Interviewer: The target is a glyoxalase from Actinomycetota: MPSTTSSITEIGRVIIPVADQDRALAFYTEKLGLDVIADIPFGEGDRWIEVAPPGARTAVAFGPVLDGRVGVPTGVSFKTPDADALHDELAARGVDVDDVIAPPGAPRMFFFRDADSNTLHAAQEV

The starting minibinder is: NEFTPEDRALFRRLNRRRLELKREEKRTGSLKAYFEKVYAMAAMADIAKYFAENEDFPALMRELFG

Here is the predicted structure of the unmutated complex.
């Protein structure tokens, strides 16, 4: 076999810190339109929640607050067919969005914050 | 999708580990304990999703968390 075969098949989840899981769930479902993939109670207020775009294999999971801080740069980058339309839609819904930018050689994109001030990114598919 | 005694024992071990790590994290602020706890919870969630339609799994959830 001339190519290396990887036993890694996918990125399964990205974990982001949230202070209030119901508030986070409302943001990701109501503002971003993601589906709830899992919402599992483990007692003592511990809940495991995963959300994902319809049909997507990789989920965002909500973790506890990291190192006492909220509002981290998550590194999560969402794809959208129309970054300007998504930007305007999120702004109209009260999401904290930055202006759309178009760096040389890159698609249209913008940063935004979730309900815990974590930084997320959206970029146009092209 | 049979939920075997071995599967039950694994889930119980993961739950004990996450609770120990939760206490350790609270006491020490350890970042290592935080991540080990979170990944124990991720493994428990994968088990719960795999056995979601199994008759015996909900009884364990009620025993542990109900």
């Amino acid at each position: 076999m001339p190519s290396t075969t990887s036993s890694i098949t996918e990125i399964g989840r990205v974990i982001i810190p949230v202070a209030d899981q119901d508030r986070a769930l409302a943001f990701y479902t109501e503002k971003l339109g993601l589906d709830v993939i899992a919402d599992i109670p483990f007692g003592e207020g511990d809940r495991w929640i995963e959300v994902a775009p319809p049909g997507a294999r990789t989920a965002v999971a909500f973790g506890p607050v990291l190192d006492g801080r909220v509002g981290v740069p998550t590194g999560v980058s969402f794809k959208t067919p129309d970054a300007d339309a998504l930007h305007d839609e999120l702004a109209a819904r009260g999401v904290d969005v930055d202006d759309v930018i178009a760096p040389p050689g890159a698609p249209r994109m913008f940063f935004f914050r979730d309900a815990d001030s974590n930084t997320l990114h959206a970029a146009q598919e092209v | 999708n049979e939920f075997t005694p071995e599967d039950r024992a694994l889930f119980r071990r993961l739950n004990r580990r996450r609770l120990e790590l939760k206490r350790e994290e609270k006491r020490t602020g350890s970042l290592k304990a935080y991540f080990e706890k979170v990944y124990a919870m991720a493994a428990m969630a994968d088990i719960a999703k795999y056995f979601a339609e199994n008759e015996d799994f909900p009884a364990l959830m009620r025993e542990l968390f109900g």

Designer: Every structure and outcome here is a computed prediction, not an assay result.

Interviewer: In the first trial, I'm curious whether K22H/L31Q leaves the target bound more firmly.

Designer: No, just as firmly, by prediction. On the binder's first helix, H22 replaces a salt bridge to target D46 with a hydrogen bond and rests against target E44. On the second, Q31 trades packing on target L66 for a hydrogen bond to neighbouring D67. The starting design remains the parent for the next trial.

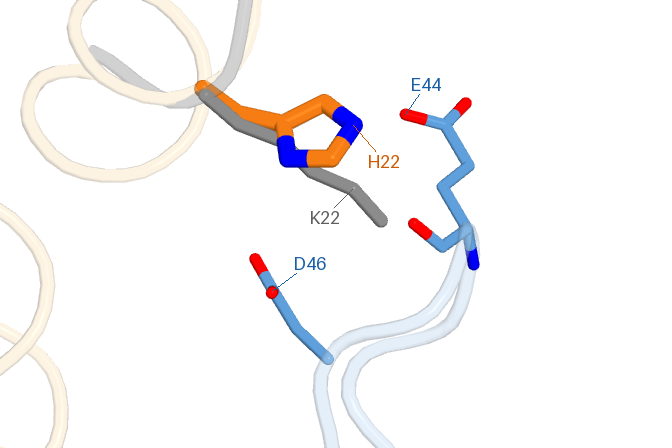
K22H near target E44 and D46, with the old binder overlaid on the new pose, the old side chain gray, the new orange and target residues blue. Throughout, dashed lines are the polar contacts of just the one model drawn; only those that persist from model to model count as bonds in the text.

Interviewer: How does R18N/Y34W affect the thermodynamic favourability of binding?

Designer: It is predicted to go down. Binder R18, on the first helix, reaches target D46 and the F42 backbone, while the shorter asparagine holds neither. W34, on the second, keeps tyrosine's contacts with target P64 and L66 and adds a hydrogen bond to the V65 backbone. Losing arginine may outweigh that gain, but neither mutation is isolated.

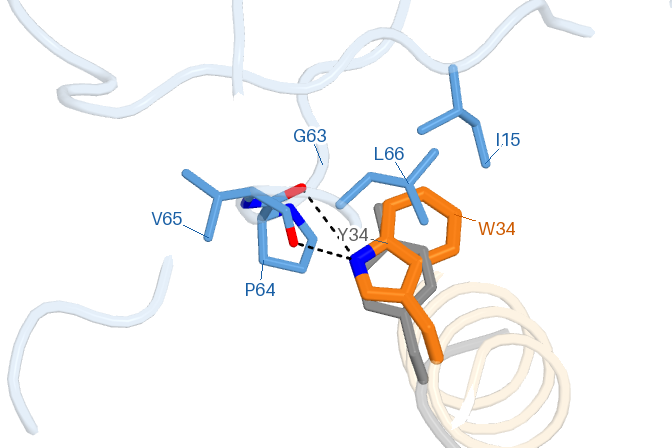
Y34W beside target P64, V65 and L66.

Interviewer: Is R18M/A45W likely to strengthen binding?

Designer: No, it probably weakens it. M18 lies against target F42 but cannot form arginine's salt bridge. W45, on the second helix, extends alanine's contact with target W48 to A38 and I40, while binder K49 loses its salt bridge to target E50. Lost charge pairing or crowding could be responsible.

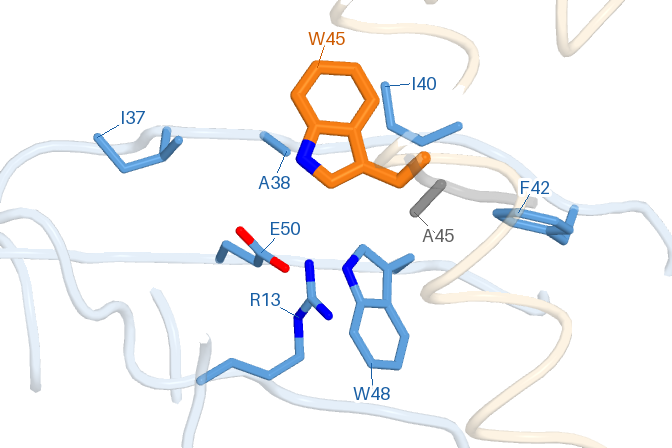
A45W among target A38, I40 and W48.

Interviewer: Does R18H/D46E strengthen the binder's hold?

Designer: No, predicted binding gets weaker. H18 retains only a hydrogen bond to target D46. The binder's own E46, like the aspartate before it, pairs with target R13 and sits near the like-charged E50. I suspect position 18, where the contacts change more.

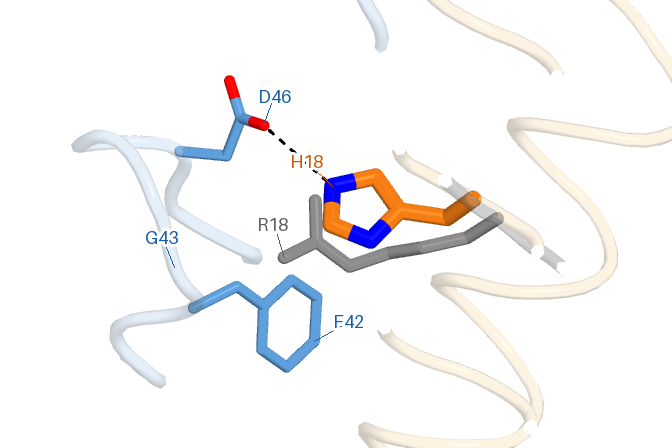
R18H near target F42, G43 and D46.

Interviewer: Rate K22H/L31K as a modification to binding.

Designer: Beneficial, most likely. H22 exchanges its salt bridge for hydrogen bonds to target E44 and D46, and K31 leaves target L66 for a salt bridge with D67. Binder K37 takes over from R18 in pairing with target D46. Since K22H/L31Q is neutral, lysine at 31 appears to matter here, though the salt bridge need not be the reason. This becomes the parent.

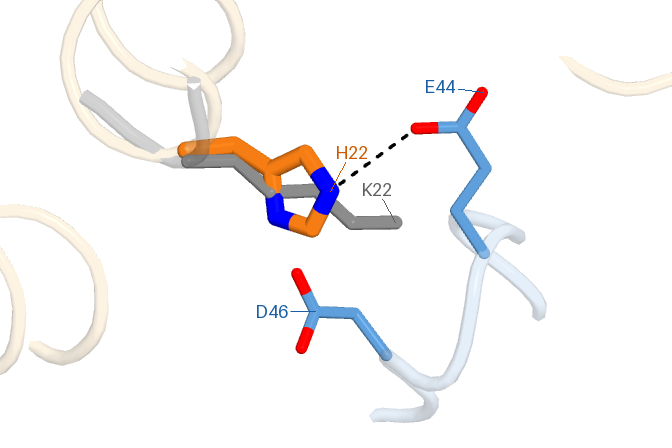
K22H near target E44 and D46, with the old binder overlaid on the new pose.

Interviewer: Does R18K/M61Y leave the target bound more firmly than this parent does?

Designer: No, far less firmly in the prediction. K18 swaps packing on target F42 for a salt bridge to D46. Y61, on the third helix, moves from target I40 to P41, hydrogen-bonding to its backbone. Binder H22 loses both hydrogen bonds. These shifts don't readily explain so large a drop.

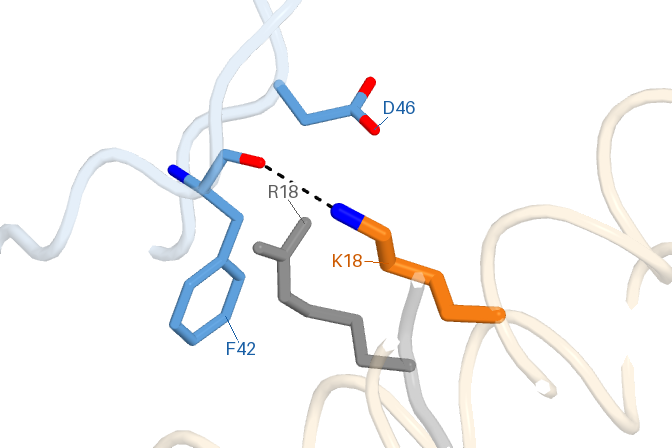
R18K beside target F42 and D46.

Interviewer: How does M61Y alone affect the favourability of binding?

Designer: The computed favourability is about the same. Tyrosine keeps methionine's contact with target I40, adds F42 and donates a hydrogen bond to the P41 backbone. Binder H22 again loses its hydrogen bonds, perhaps offsetting the gains. The previous drop therefore seems to require K18, and the parent stays.

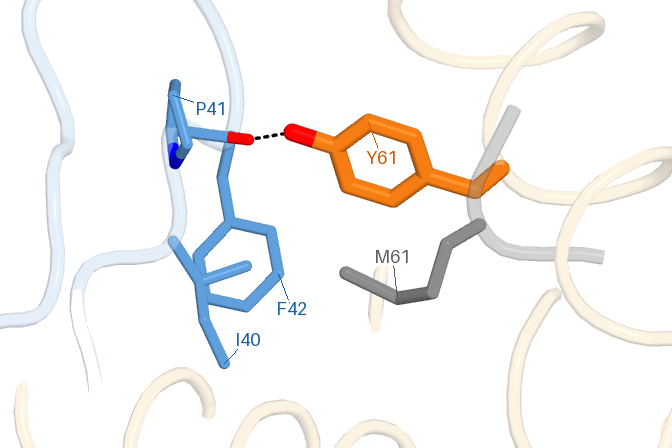
M61Y beside target I40, P41 and F42.

Interviewer: Is A48T likely to strengthen binding?

Designer: No, it probably weakens it. Binder A48, on the second helix, only grazes target I40, whereas threonine sits against it. However, binder H22 loses its hydrogen bonds and K49 loses contact with target I37. A branched side chain may fit poorly here, and threonine also suits helices less than alanine does.

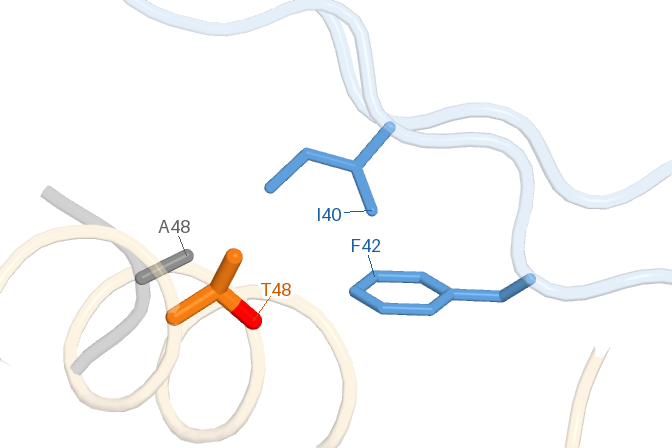
A48T near target I40 and F42.

Interviewer: Does R18Y/F65Y tighten the binder's grip?

Designer: No, the modelled grip loosens. Y18 keeps contact with target F42 and adds hydrogen bonds to D46 and the G43 backbone. Y65, on the third helix, stays on target F42 but shifts from I40 to G43. Either the lost charge or the altered packing might outweigh the new bonds.

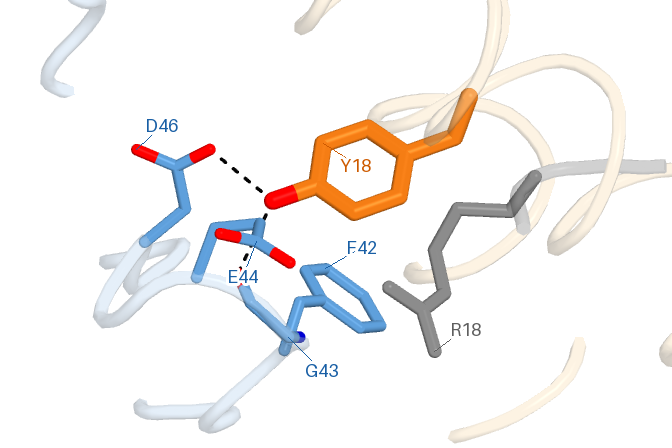
R18Y near target F42, G43, E44 and D46.

Interviewer: How would you rate F65V?

Designer: Harmful, most likely. Phenylalanine spans target I40 and F42, while valine reaches only F42. The smaller side chain presumably covers less of this hydrophobic patch.

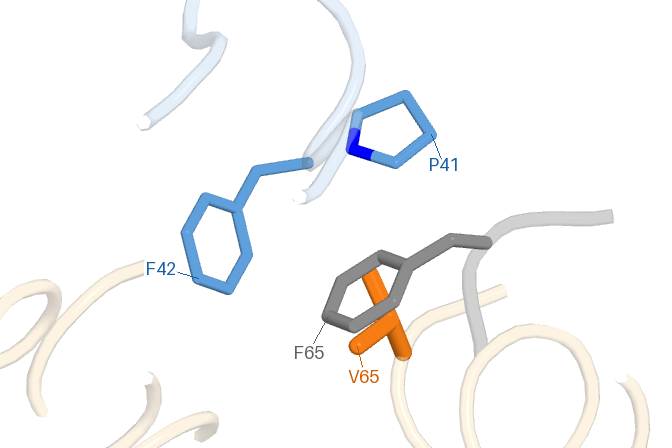
F65V near target P41 and F42, with the old binder overlaid on the new pose.

Interviewer: I'm curious whether E25V/M61Y holds the target more firmly than the parent.

Designer: Yes, more firmly, as predicted. Y61 again adds target F42 and the P41 backbone to its I40 contact. Binder R18 gains bonds to target D46 and the F42 and G43 backbone, while H22 loses its hydrogen bonds. M61Y alone is neutral, which points to E25V or the combination. Position 25, on the first helix, has no lasting target contact before or after, so any effect is presumably indirect. Both mutations carry forward.

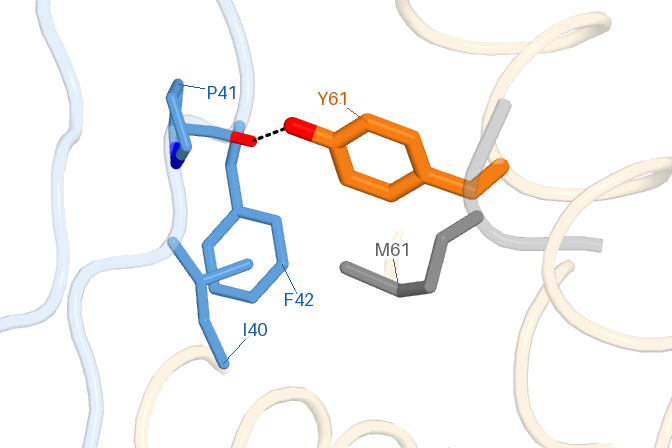
M61Y against target I40, P41 and F42.

Interviewer: What does H22F do to the thermodynamic favourability?

Designer: It is essentially unaffected in the model. Both rings rest against target E44, suggesting that histidine's polar atoms contribute little in this parent. H22 stays.

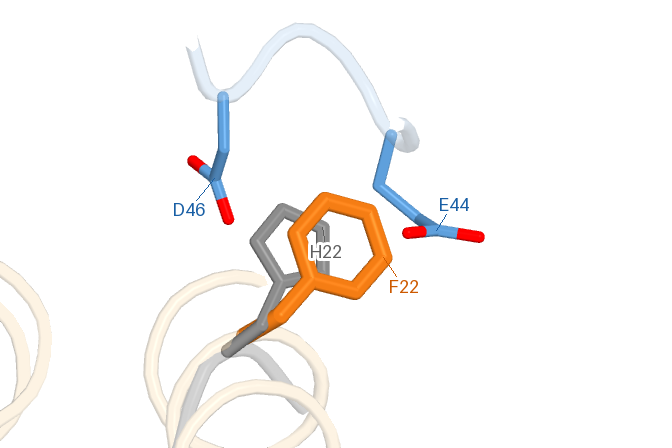
H22F near target E44 and D46.

Interviewer: Is Y34L likely to strengthen binding?

Designer: Yes, likely. Leucine gives up the hydrogen bond to the target P64 backbone but still nestles against P64 and L66. Binder Y39 gains contact with target I15, K37 with D46, and K31 with D67 in place of L66. A compact hydrophobic residue may let the helix settle better than a large aromatic does. This is the new parent.

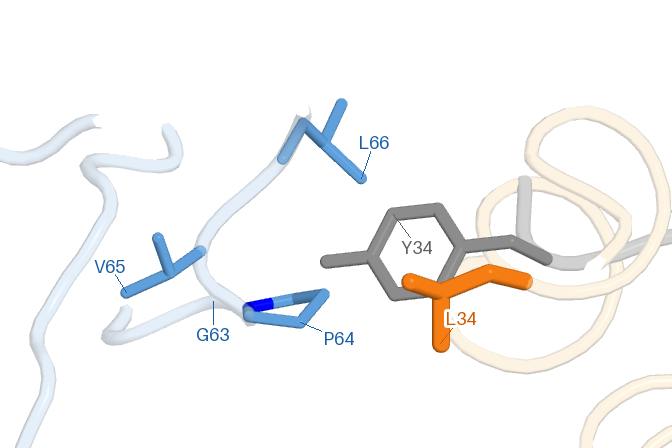
Y34L beside target P64 and L66.

Interviewer: Does K31E strengthen the hold?

Designer: No, predicted binding stays roughly where it is. Glutamate loses the salt bridge to target D67 and lies against L66 instead. That bridge appears dispensable in this parent, perhaps because packing compensates. K31 is kept.

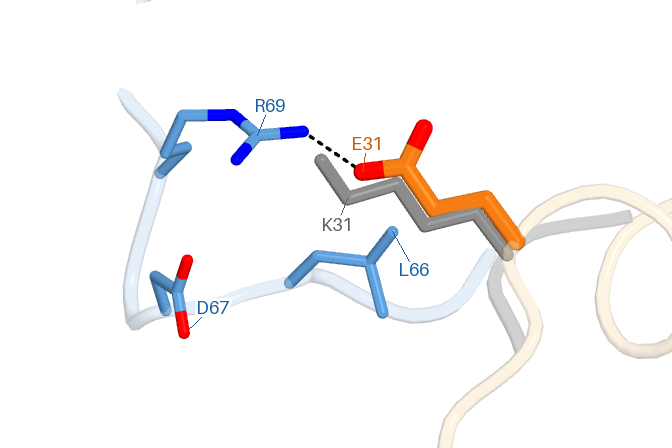
K31E near target L66, D67 and R69.

Interviewer: Rate K32E for its effect on binding.

Designer: Neutral, most likely. Neither residue at this second-helix position keeps contact with the target, which may be why reversing the charge matters little. The parent is unchanged.

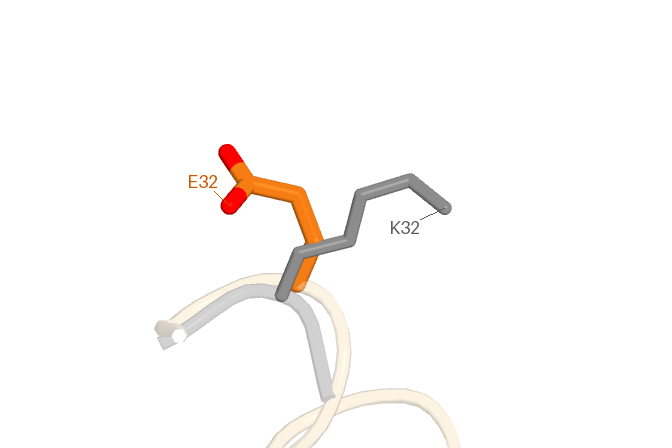
K32E, with no target residue close enough to draw.

Interviewer: Does R18K leave the target bound more firmly than the current parent?

Designer: No, just as firmly, by prediction. Lysine loses the salt bridge to target E44 but preserves the one to D46, the packing on F42 and the hydrogen bonds to the F42 and G43 backbone. In the earlier R18K/M61Y trial it lacks that packing and those hydrogen bonds, so its effect seems to depend on its surroundings. R18 stays.

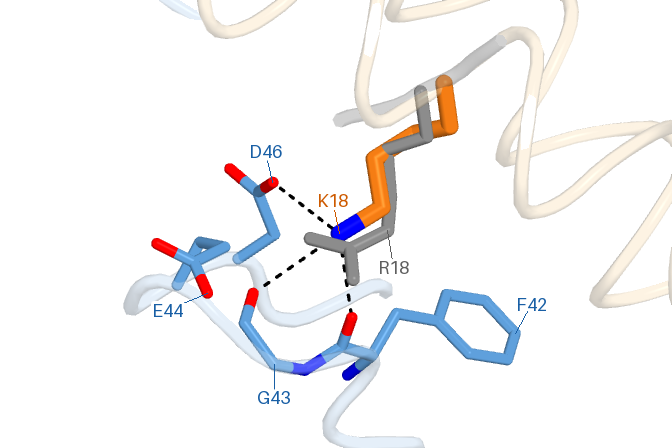
R18K near target F42, G43, E44 and D46.

Interviewer: Which design comes out best?

Designer: The one carrying K22H/E25V/L31K/Y34L/M61Y, with a confidently modelled interface and far better predicted binding than the start: NEFTPEDRALFRRLNRRRLELHREVKRTGSKKALFEKVYAMAAMADIAKYFAENEDFPALYRELFG

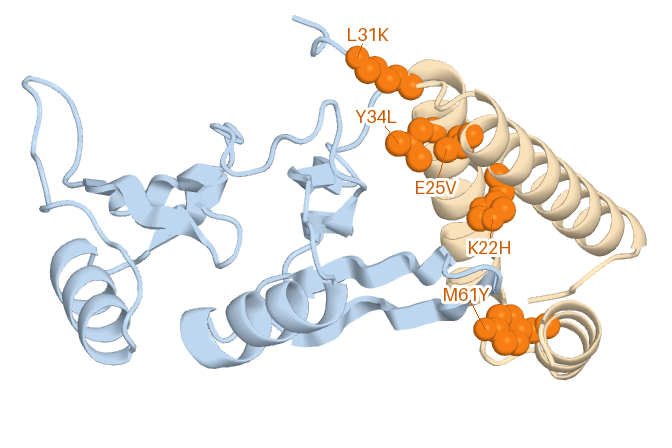
The final complex, with the target pale blue, the binder pale orange and side chains that differ from the start as orange spheres.

Interviewer: What does this target want from a binder?

Designer: The predictions favor hydrophobic coverage bordered by charge pairs. Binder V38, M41, A42 and A45 cover target W48, while M41, M44, Y61 and F65 surround target F42. Leucine is preferred at 34, against target P64 and L66.

At binder position 18, they favor a long, positive side chain reaching target D46 and the F42 and G43 backbone, with arginine more dependable than lysine. Binder K37, D46 and K49 pair with target D46, R13 and E50, respectively, although their individual value is untested. Positions 22, 31 and 32 tolerate some change, and valine at 25 appears to help alongside Y61.

They discourage valine at 65 and threonine at 48. Every design with asparagine, methionine, histidine or tyrosine at 18 also fares worse, though each carries a second mutation. Extra contacts alone do not reliably improve predicted binding.